Biochemist: The target is a VbhA domain-containing antitoxin from Xanthomonadaceae, and the binder is an antibody Fv, numbered sequentially along each chain.

Target: MKQGSTHSPLPLDEQEAQLRHAHVESWIADQHAAGFGVDQHMANALDAYLEGAVALPELLTELRRPYLQ

Starting design: VH: QVQLVQSGAEVKKPGASVKVSCKASGYTETNSSDNWVRQATGQGLEWMGGMPLYNGKTGYAQKFQGRVTMTTNTAISTAYMELSSLRSEDTAVYYCVRMRRRVSQNGFTYWLDPWGQGTLVTVSS VL: QSVLTQPPSASGTPGQRVTISCSGSSSNIGSHSVSWYQQLPGTAPKLLIYSNNERPSGVPDRFSGSKSGTSASLAIGGLQSEDEADYYCAAKDDSDDTSVVFGGGTRLTVL

Backbone model:
């Protein structure tokens, strides 16, 4: 099995960091183009993802959390 | 916390080049960039350029385009700013500084923290 | 001339409140957050306010910031002699993807 577990919390290699930054920038642009906002909960989750503290599945869960109320 | 420590003062003649170093220690966020700001004696702050840590794509202020080069040596956590074809009006304190960013409602919010201690570059005949 | 406009000087007496204005345009303050920096004589600038009105750890709550339209303001309440310094506003500018623009600085004198 490869060592590429999807939720590694430390440290991102350069290619993974670039990918995460591109994803977040695109996601924010899409939200704004669709007329949606980014609240503080979402912003914190996106920042954690950019720094490698959470993996993509955790990020997606956090981005949906307000809608589960 | 990140600390930025810069190389010592330099004295140069017109037409020469100077290369200032900036060593980072402590934890570094990938969601930040290496930036350079200068300040002539008794004058305000002037942004020179920046380089995001995650992709290394430099952007230079138009005033310095063609004379400034910003590079890094990631193995020793050190950023460099080289300014060529020096003139007397380039006499200034040169600061390295981290531009940090956070996701906000309107995209990203940006600020400059921390600052290096500054490097005096004197250009005189 | 600086892209962001600040008054070149301000003054107050200990205990008073002083405000410092910062005027820009739609391409900078109108579209981006403002940060403020304090520069004590002979030292590097220090972050005072970010995200228009947020204080980093260690900055007293008598420092506050605000933004409206294309203008921003720094307020210093309970003025103290150690507040005598130069103050700069800054913001990103859309005319260049990576550019930062500064105000010309305001020299605050505490009388």
């Amino acid at each position: 099995m490869k060592q590429g577990s999807t939720h590694s919390p430390l440290p991102l290699d350069e290619q993974e960091a670039q990918l995460r930054h591109a994803h977040v920038e695109s996601w924010i642009a899409d939200q704004h183009a669709a007329g949606f906002g980014v609240d503080q909960h979402m912003a914190n989750a996106l920042d954690a993802y950019l720094e490698g503290a959470v993996a993509l599945p955790e990020l997606l869960t956090e981005l949906r959390r307000p809608y589960l109320q | 916390q990140v600390q930025l420590v810069q190389s010592g003062a330099e004295v140069k003649k017109p037409g020469a080049s100077v290369k200032v170093s900036c060593k980072a220690s402590g934890y570094t966020e990938t969601n930040s960039s290496d930036n350079w700001v200068r300040q002539a004696t008794g004058q305000g702050l002037e942004w020179m350029g920046g380089m995001p840590l995650y992709n290394g794509k430099t952007g230079y202020a138009q005033k310095f385009q063609g004379r400034v080069t910003m590079t890094t040596n990631t193995a020793i956590s050190t950023a460099y700013m080289e300014l060529s074809s020096l003139r007397s009006e380039d006499t200034a304190v040169y600061y390295c500084v981290r531009m940090r960013r956070r996701v906000s409602q309107n995209g990203f919010t940006y600020w400059l923290d921390p600052w290096g201690q500054g490097t005096l570059v004197t250009v005189s005949s | 001339q600086s892209v962001l406009t600040q008054p070149p000087s301000a003054s107050g007496t200990p205990g008073q409140r002083v405000t410092i204005s910062c005027s820009g345009s739609s391409s900078n303050i109108g579209s981006h957050s403002v940060s403020w920096y304090q520069q004590l004589p002979g030292t590097a600038p220090k972050l005072l306010i970010y995200s228009n009105n947020e204080r980093p750890s260690g900055v007293p709550d008598r420092f506050s910031g605000s933004k409206s339209g294309t203008s921003a303001s720094l307020a210093i309440g309970g003025l103290q002699s150690e507040d005598e310094a130069d103050y700069y506003c800054a913001a990103k500018d859309d005319s260049d993807d990576t550019s930062v623009v500064f105000g010309g600085g305001t020299r605050l004198t505490v009388l």

How does it sit?

Structural biologist: Every structure and outcome here is a computed prediction, with no laboratory measurement behind it. VH makes the contacts, mostly with helices. Its CDR-H1 gathers around target Glu51, and CDR-H2 lies against target Ala17, Gln18 and His21. In CDR-H3, VH Arg101 forms a salt bridge with target Glu25, while VH Val103 rests on target Ala43, Leu46 and Asp47.

Biochemist: The first design has VH Q105Y and F108W, both in CDR-H3. Gln105 makes a backbone hydrogen bond with target His32, and Phe108 lies against target Glu25 and Ile28. Do they improve predicted complementarity?

Structural biologist: Yes, predicted binding improves greatly, making this the running best. VH Tyr105 keeps that bond, covers target Gly37 and pairs backbones with target Val38. VH Trp108 adds target Val24 and Leu50 and hydrogen-bonds to Glu25. Its larger ring and indole NH probably suit this partly greasy, partly acidic patch, though either mutation could drive the gain.

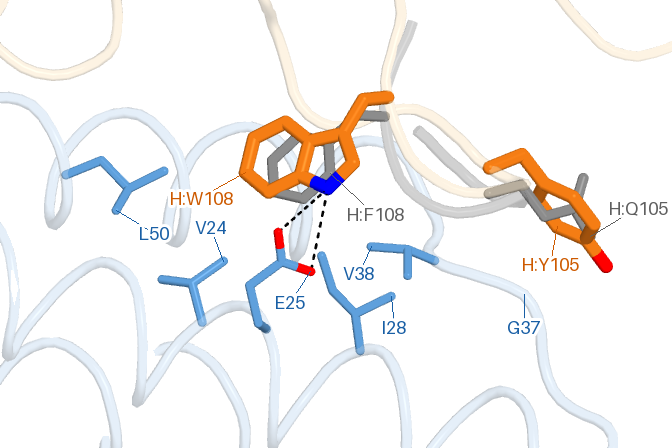
VH F108W and Q105Y by target Val24, Glu25, Ile28, Gly37, Val38 and Leu50, with old side chains gray, new ones orange and target residues blue. Dashes in these pictures mark polar contacts in a single prediction; only those that persist from model to model count as bonds in the text.

Biochemist: Next come VH E29V, T30L and Y105D. Glu29 sits near the like charge of target Glu51, Thr30 hydrogen-bonds to target Leu50's backbone, and Tyr105 holds the target's Gly37–Val38 loop. Is this likely to be stickier?

Structural biologist: No, likely far less sticky, and no reliable pose emerges. Losing a hydroxyl and a ring, while adding an acid against an acidic target, may outweigh any relief of repulsion.

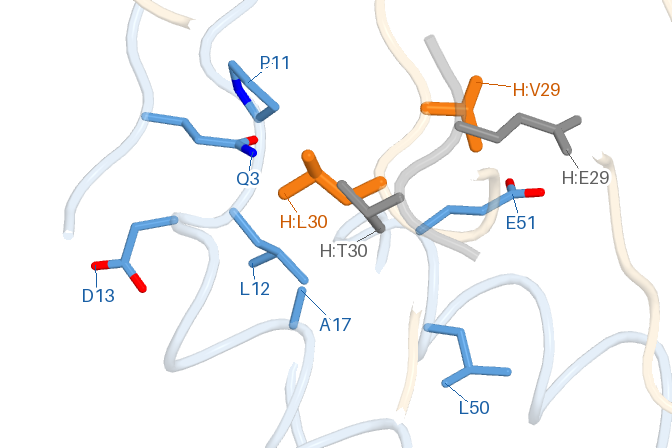
VH T30L and E29V, with target residues including Leu50 and Glu51.

Biochemist: If we swap in VH Y54S and Y105R, does the modelled hold change? Tyr54, in CDR-H2, rests on target Ala17, Gln18 and His21, and Tyr105 on that loop.

Structural biologist: Yes, it is predicted to lose much of its hold, and its placement becomes uncertain. Two flat packing surfaces go at once, and tiny serine and flexible arginine are probably poor substitutes.

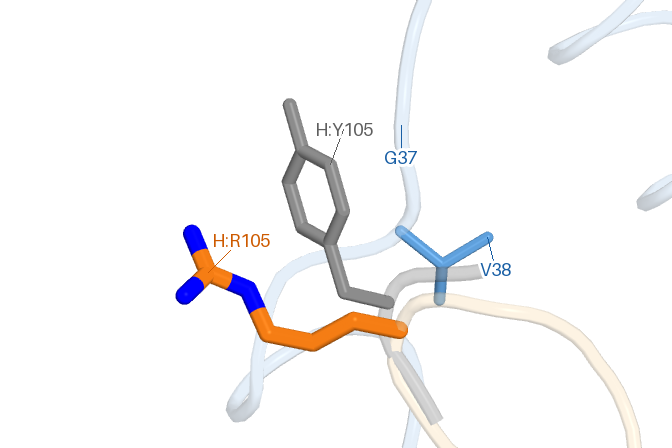
VH Y105R by target Gly37 and Val38.

Biochemist: Does VH Y105Q with VL N53D and D94S sacrifice predicted strength? Tyr105 pairs with target Val38, while neither VL residue makes steady contact.

Structural biologist: Yes, a great deal of predicted strength goes. VH Gln105 touches Val38 but lacks the backbone bonds and the Gly37 contact. The VL positions stay off the target, so I suspect the missing ring.

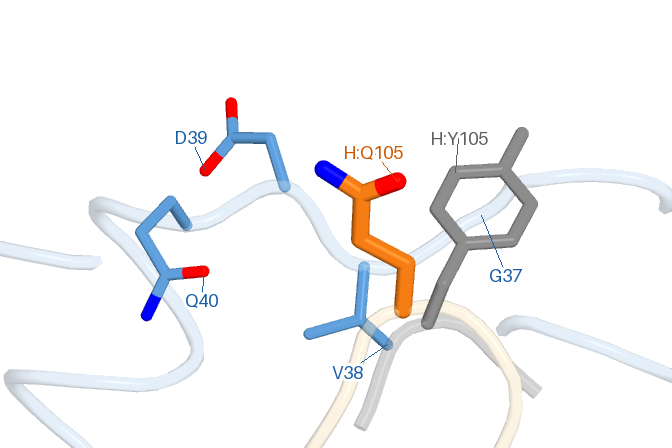
VH Y105Q by target Gly37, Val38, Asp39 and Gln40.

Biochemist: Take VH N106Y with VL S33D and D97S. Asn106 grazes target His32, and the VL residues, in CDR-L1 and CDR-L3, have no lasting contact. Does modelled complementarity improve?

Structural biologist: Yes, predicted binding improves, and all three enter the running best. VH Tyr106 still only grazes His32, and the VL pair remains clear of the target. VH Tyr105 gains packing on target Val38, while VH Tyr54 loses target Ala17. These small shifts don't really explain the gain.

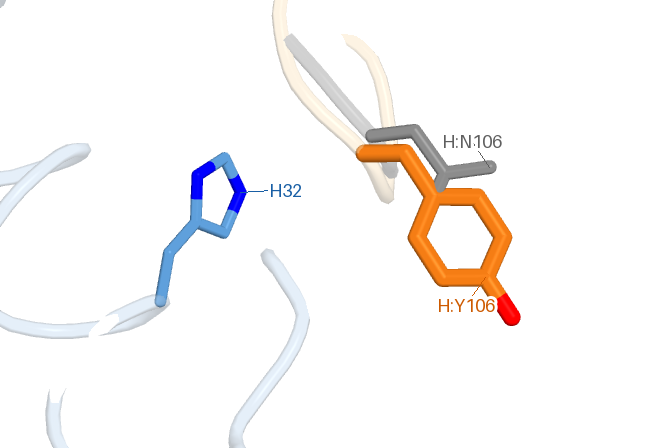
VH N106Y by target His32.

Biochemist: Are VH Y54N and VL N53D likely to make it stickier? Tyr54 now lies on target Gln18 and His21, with a backbone hydrogen bond to Gln18. VL Asn53 has no steady partner.

Structural biologist: No, likely much less sticky, with no dependable pose. Asparagine probably cannot cover the helix as the ring does, though the added VL acid may also matter.

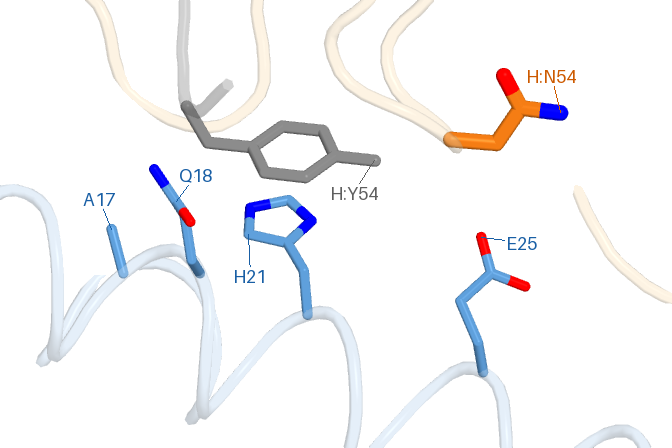
VH Y54N, laid onto the earlier design's pose, by target Ala17, Gln18, His21 and Glu25.

Biochemist: With VH Y54T and S104R, is it expected to hold on differently? Tyr54 has those same contacts, and Ser104 just brushes target Val38.

Structural biologist: Yes, the predicted hold is far weaker. The binder sits differently, with VH Arg104 forming a salt bridge to target Glu51 and VH Thr54 making no steady contact. The new charge pair apparently cannot make up for the original fit.

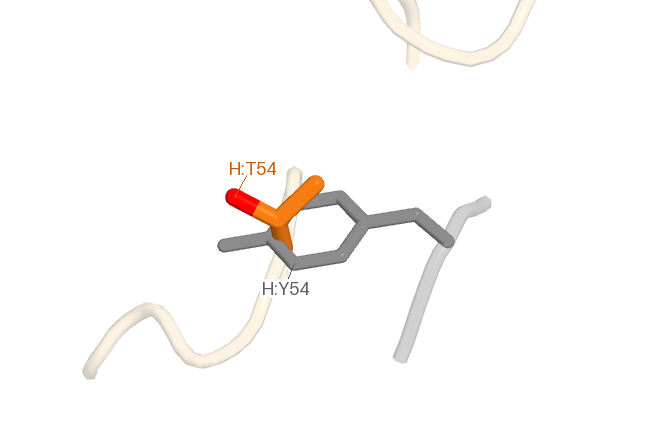
VH Y54T, with the old binder laid onto the new pose and no target residue close enough to draw.

Biochemist: Do VH Y54N and N55W with VL D94S cost predicted strength? Beside Tyr54's patch, Asn55 skims target Gln18, and VL Asp94 has no steady contact.

Structural biologist: Yes, predicted strength drops sharply. VH Asn54 only skims target Gln18 and His21, while VH Trp55 and VL Ser94 find no stable partner. Despite new contacts with target Leu12 and His21 elsewhere, VH Arg101 loses its salt bridge to target Glu25, which may contribute.

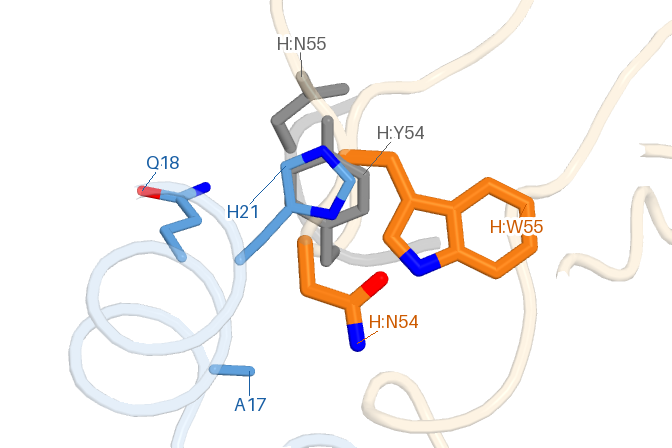
VH Y54N and N55W by target Ala17, Gln18 and His21.

Biochemist: And VH Y54N and N55W alone, replacing the same contacts at target Gln18 and His21? Is the computed fit better?

Structural biologist: No, predicted binding is again far worse, so the drop doesn't require the VL mutation. VH Trp55 reaches target His21, but VH Asn54 has no steady contact and the salt bridge is again missing. A neighboring ring seems unable to stand in for VH Tyr54.

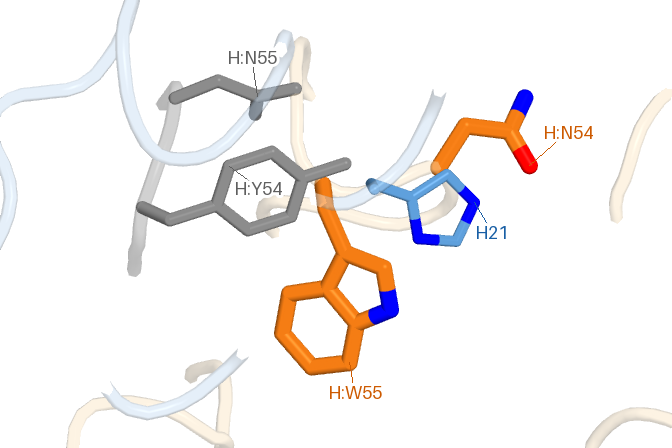
VH Y54N and N55W by target His21, with the old binder laid onto the new pose.

Biochemist: Are VH N31A and Y105N likely to add stickiness? Asn31, in CDR-H1, leans on target His21, and Tyr105 covers target Gly37 and Val38.

Structural biologist: No, likely less sticky. VH Ala31 makes a backbone hydrogen bond with target Glu51. VH Asn105 keeps the backbone pairing with Val38 but loses the packing, and VH Trp108 loses its bond to target Glu25. Backbone pairing alone may be too little at this loop.

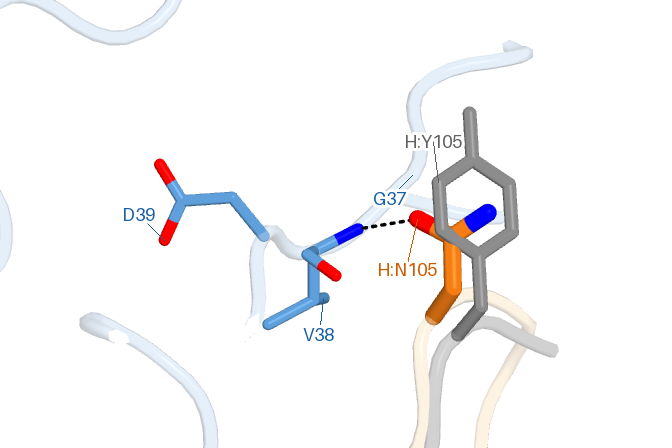
VH Y105N by target Gly37, Val38 and Asp39.

Biochemist: Do VH N55W and W108F alter the predicted hold? Asn55 skims target Gln18, while Trp108 spans target Val24, Glu25, Ile28 and Leu50.

Structural biologist: Yes, the modelled hold weakens. VH Trp55 lies on target Ala17, Gln18 and His21. VH Phe108 gains His21 but loses Ile28 and, lacking the indole NH, cannot hydrogen-bond to Glu25. VH Arg101's salt bridge goes too, so losing both links to Glu25 is a plausible cause.

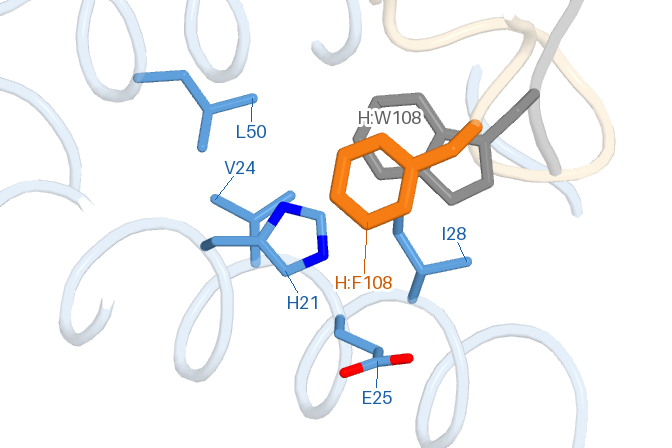
VH W108F by target His21, Val24, Glu25, Ile28 and Leu50.

Biochemist: Do VH Y27L, Y54T and Y106F sacrifice expected strength? Tyr27 and Tyr106 lightly touch target Glu51 and His32 respectively, and Tyr54 rests on target Gln18 and His21.

Structural biologist: Yes, the predicted loss is large, and the pose is unresolved. VH Tyr54 has the most contact to lose, so it is my main suspect, though the three can't be separated.

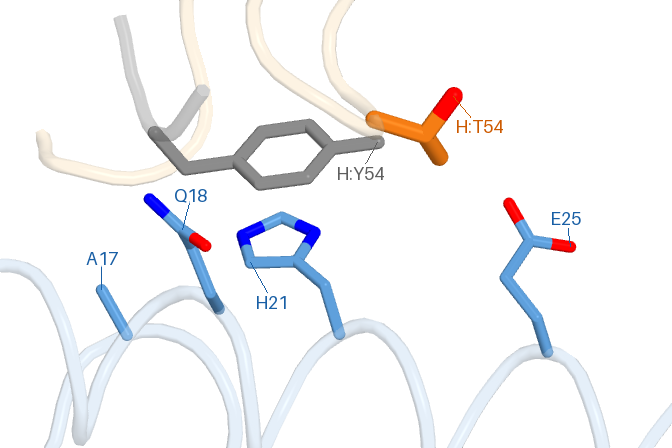
VH Y54T, laid onto the earlier design's pose, by target Ala17, Gln18, His21 and Glu25.

Biochemist: Do VH V103W and G107L improve modelled complementarity? Val103 nestles among target Ile28, Val38, Ala43, Leu46 and Asp47, and Gly107 grazes target Ile28 and His32.

Structural biologist: No, predicted binding worsens greatly, without a trustworthy pose. Tryptophan probably overfills valine's pocket, and leucine may crowd a loop that needs glycine's flexibility.

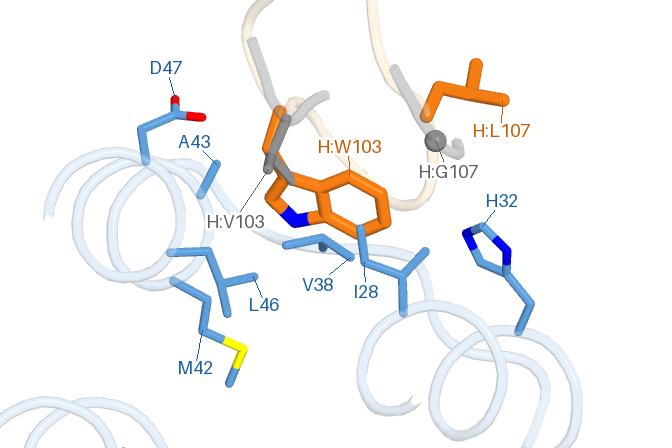
VH V103W and G107L, laid onto the earlier design's pose, among target residues including Ile28, His32, Val38 and Leu46.

Biochemist: Are VH Y54R and Y105L likely to be stickier? The tyrosines cover target Gln18 and His21, and target Gly37 and Val38, respectively.

Structural biologist: No, likely far less sticky, and the binder has no settled placement. Positive charge and aliphatic bulk together seem no replacement for two flat rings.

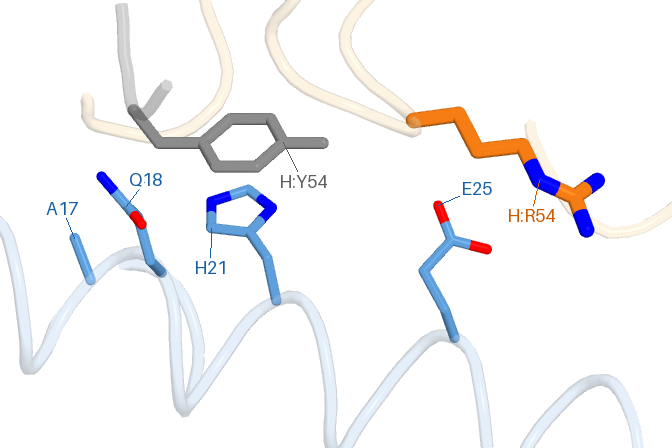
VH Y54R, laid onto the earlier design's pose, by target Ala17, Gln18, His21 and Glu25.

Biochemist: If we swap in VH N55W and Y110E, does the predicted hold differ? Asn55 skims target Gln18, and Tyr110, in CDR-H3, makes no steady contact.

Structural biologist: Yes, it is predicted to hold on better, and both join the running best. VH Trp55 settles on target His21, which VH Thr30 now hydrogen-bonds. VH Tyr54 gains target Glu14 but loses its bond to Gln18. Trp55 may help when VH Tyr54 and Trp108 both remain, though VH Glu110, still without contact, could act indirectly.

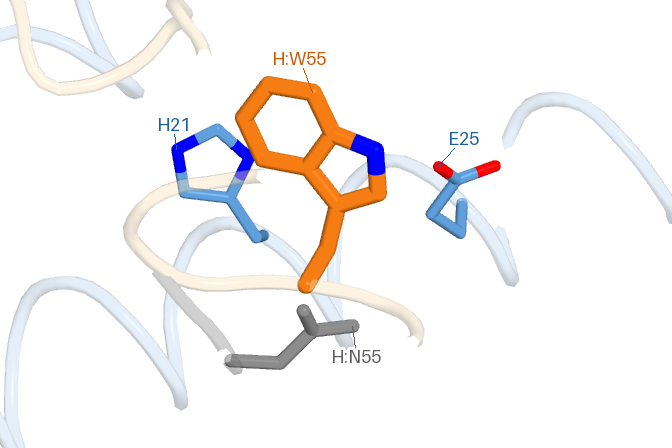
VH N55W by target His21 and Glu25, with the old binder laid onto the new pose.

Biochemist: Do VH Y27S, R102Q and Y105S give up predicted strength? Tyr27 now hydrogen-bonds to target Glu51, Arg102 lies against target Asp47, and Tyr105 spans target Gly37 through Asp39.

Structural biologist: Yes, predicted strength falls steeply. VH Gln102 keeps Asp47, but VH Ser27 loses contact and VH Ser105 merely brushes target His32 and Val38. Both serines are probably too short.

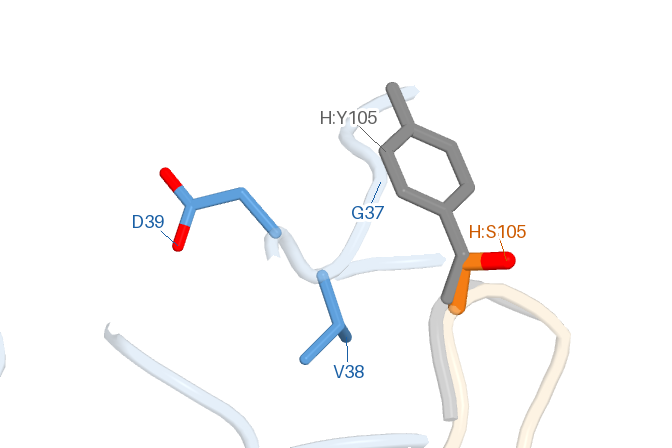
VH Y105S by target Gly37, Val38 and Asp39.

Biochemist: Do VH Y54Q and R102N improve the computed fit? Tyr54 now covers target Glu14, Ala17 and Gln18, and Arg102 meets target Asp47.

Structural biologist: No, predicted binding is much worse. VH Gln54 touches target Ala17 and His21, and VH Asn102 retains Asp47, but CDR-H1 loses bonds to target Glu51 and His21. The ring may steady that neighboring loop, and losing a positive charge could also hurt.

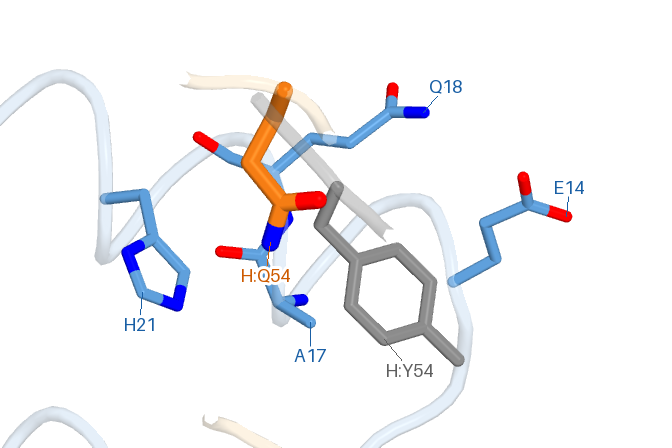
VH Y54Q by target Glu14, Ala17, Gln18 and His21.

Biochemist: Are VH V103I and Y105F likely to be stickier? Val103 fills its pocket and makes a backbone hydrogen bond with target Asp47, while Tyr105 lines the target's loop.

Structural biologist: No, likely far less sticky. VH Phe105 preserves the loop contacts, but VH Ile103 loses Asp47, bond included. One extra carbon may be too much there, although the missing tyrosine hydroxyl could matter too.

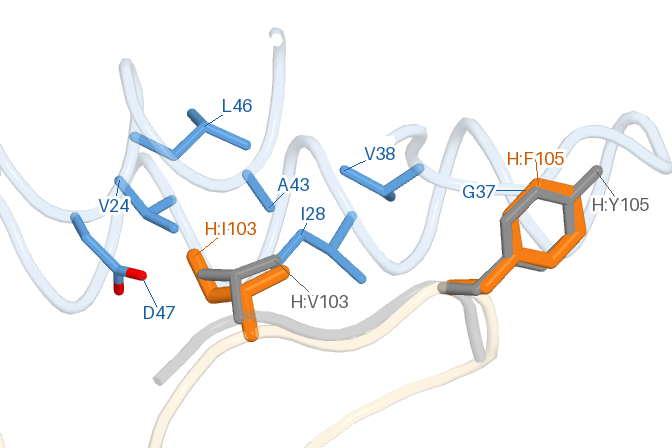
VH V103I and Y105F among target residues including Ile28, Gly37, Val38, Leu46 and Asp47.

Biochemist: Which design is best overall?

Structural biologist: The one carrying VH N55W, Q105Y, N106Y, F108W and Y110E with VL S33D and D97S. It is predicted to bind far better than the start, with a confidently modelled interface.

Final design: VH: QVQLVQSGAEVKKPGASVKVSCKASGYTETNSSDNWVRQATGQGLEWMGGMPLYWGKTGYAQKFQGRVTMTTNTAISTAYMELSSLRSEDTAVYYCVRMRRRVSYYGWTEWLDPWGQGTLVTVSS VL: QSVLTQPPSASGTPGQRVTISCSGSSSNIGSHDVSWYQQLPGTAPKLLIYSNNERPSGVPDRFSGSKSGTSASLAIGGLQSEDEADYYCAAKDDSDSTSVVFGGGTRLTVL

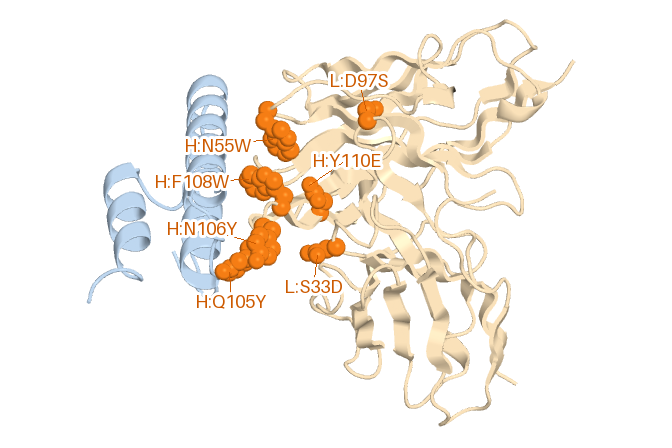
The whole final complex, target pale blue and binder pale orange, with side chains that differ from the start as orange spheres.

Biochemist: So what does this target want?

Structural biologist: The predictions favor rings at separate sites: VH Tyr54 and Trp55 along the target helix from Glu14 to His21, VH Tyr105 on the target's Gly37–Asp39 loop, and VH Trp108 over target Val24, Glu25, Ile28 and Leu50. They favor compact VH Val103 in the pocket by target Leu46, VH Arg101 opposite target Glu25, and hydrogen-bonding VH Tyr27 and Thr30 at target Glu51.

They argue against replacing VH Tyr54 or Tyr105, shrinking VH Trp108, or enlarging VH Val103 and Gly107. Since the mutations always come in groups, each single-position preference remains an inference.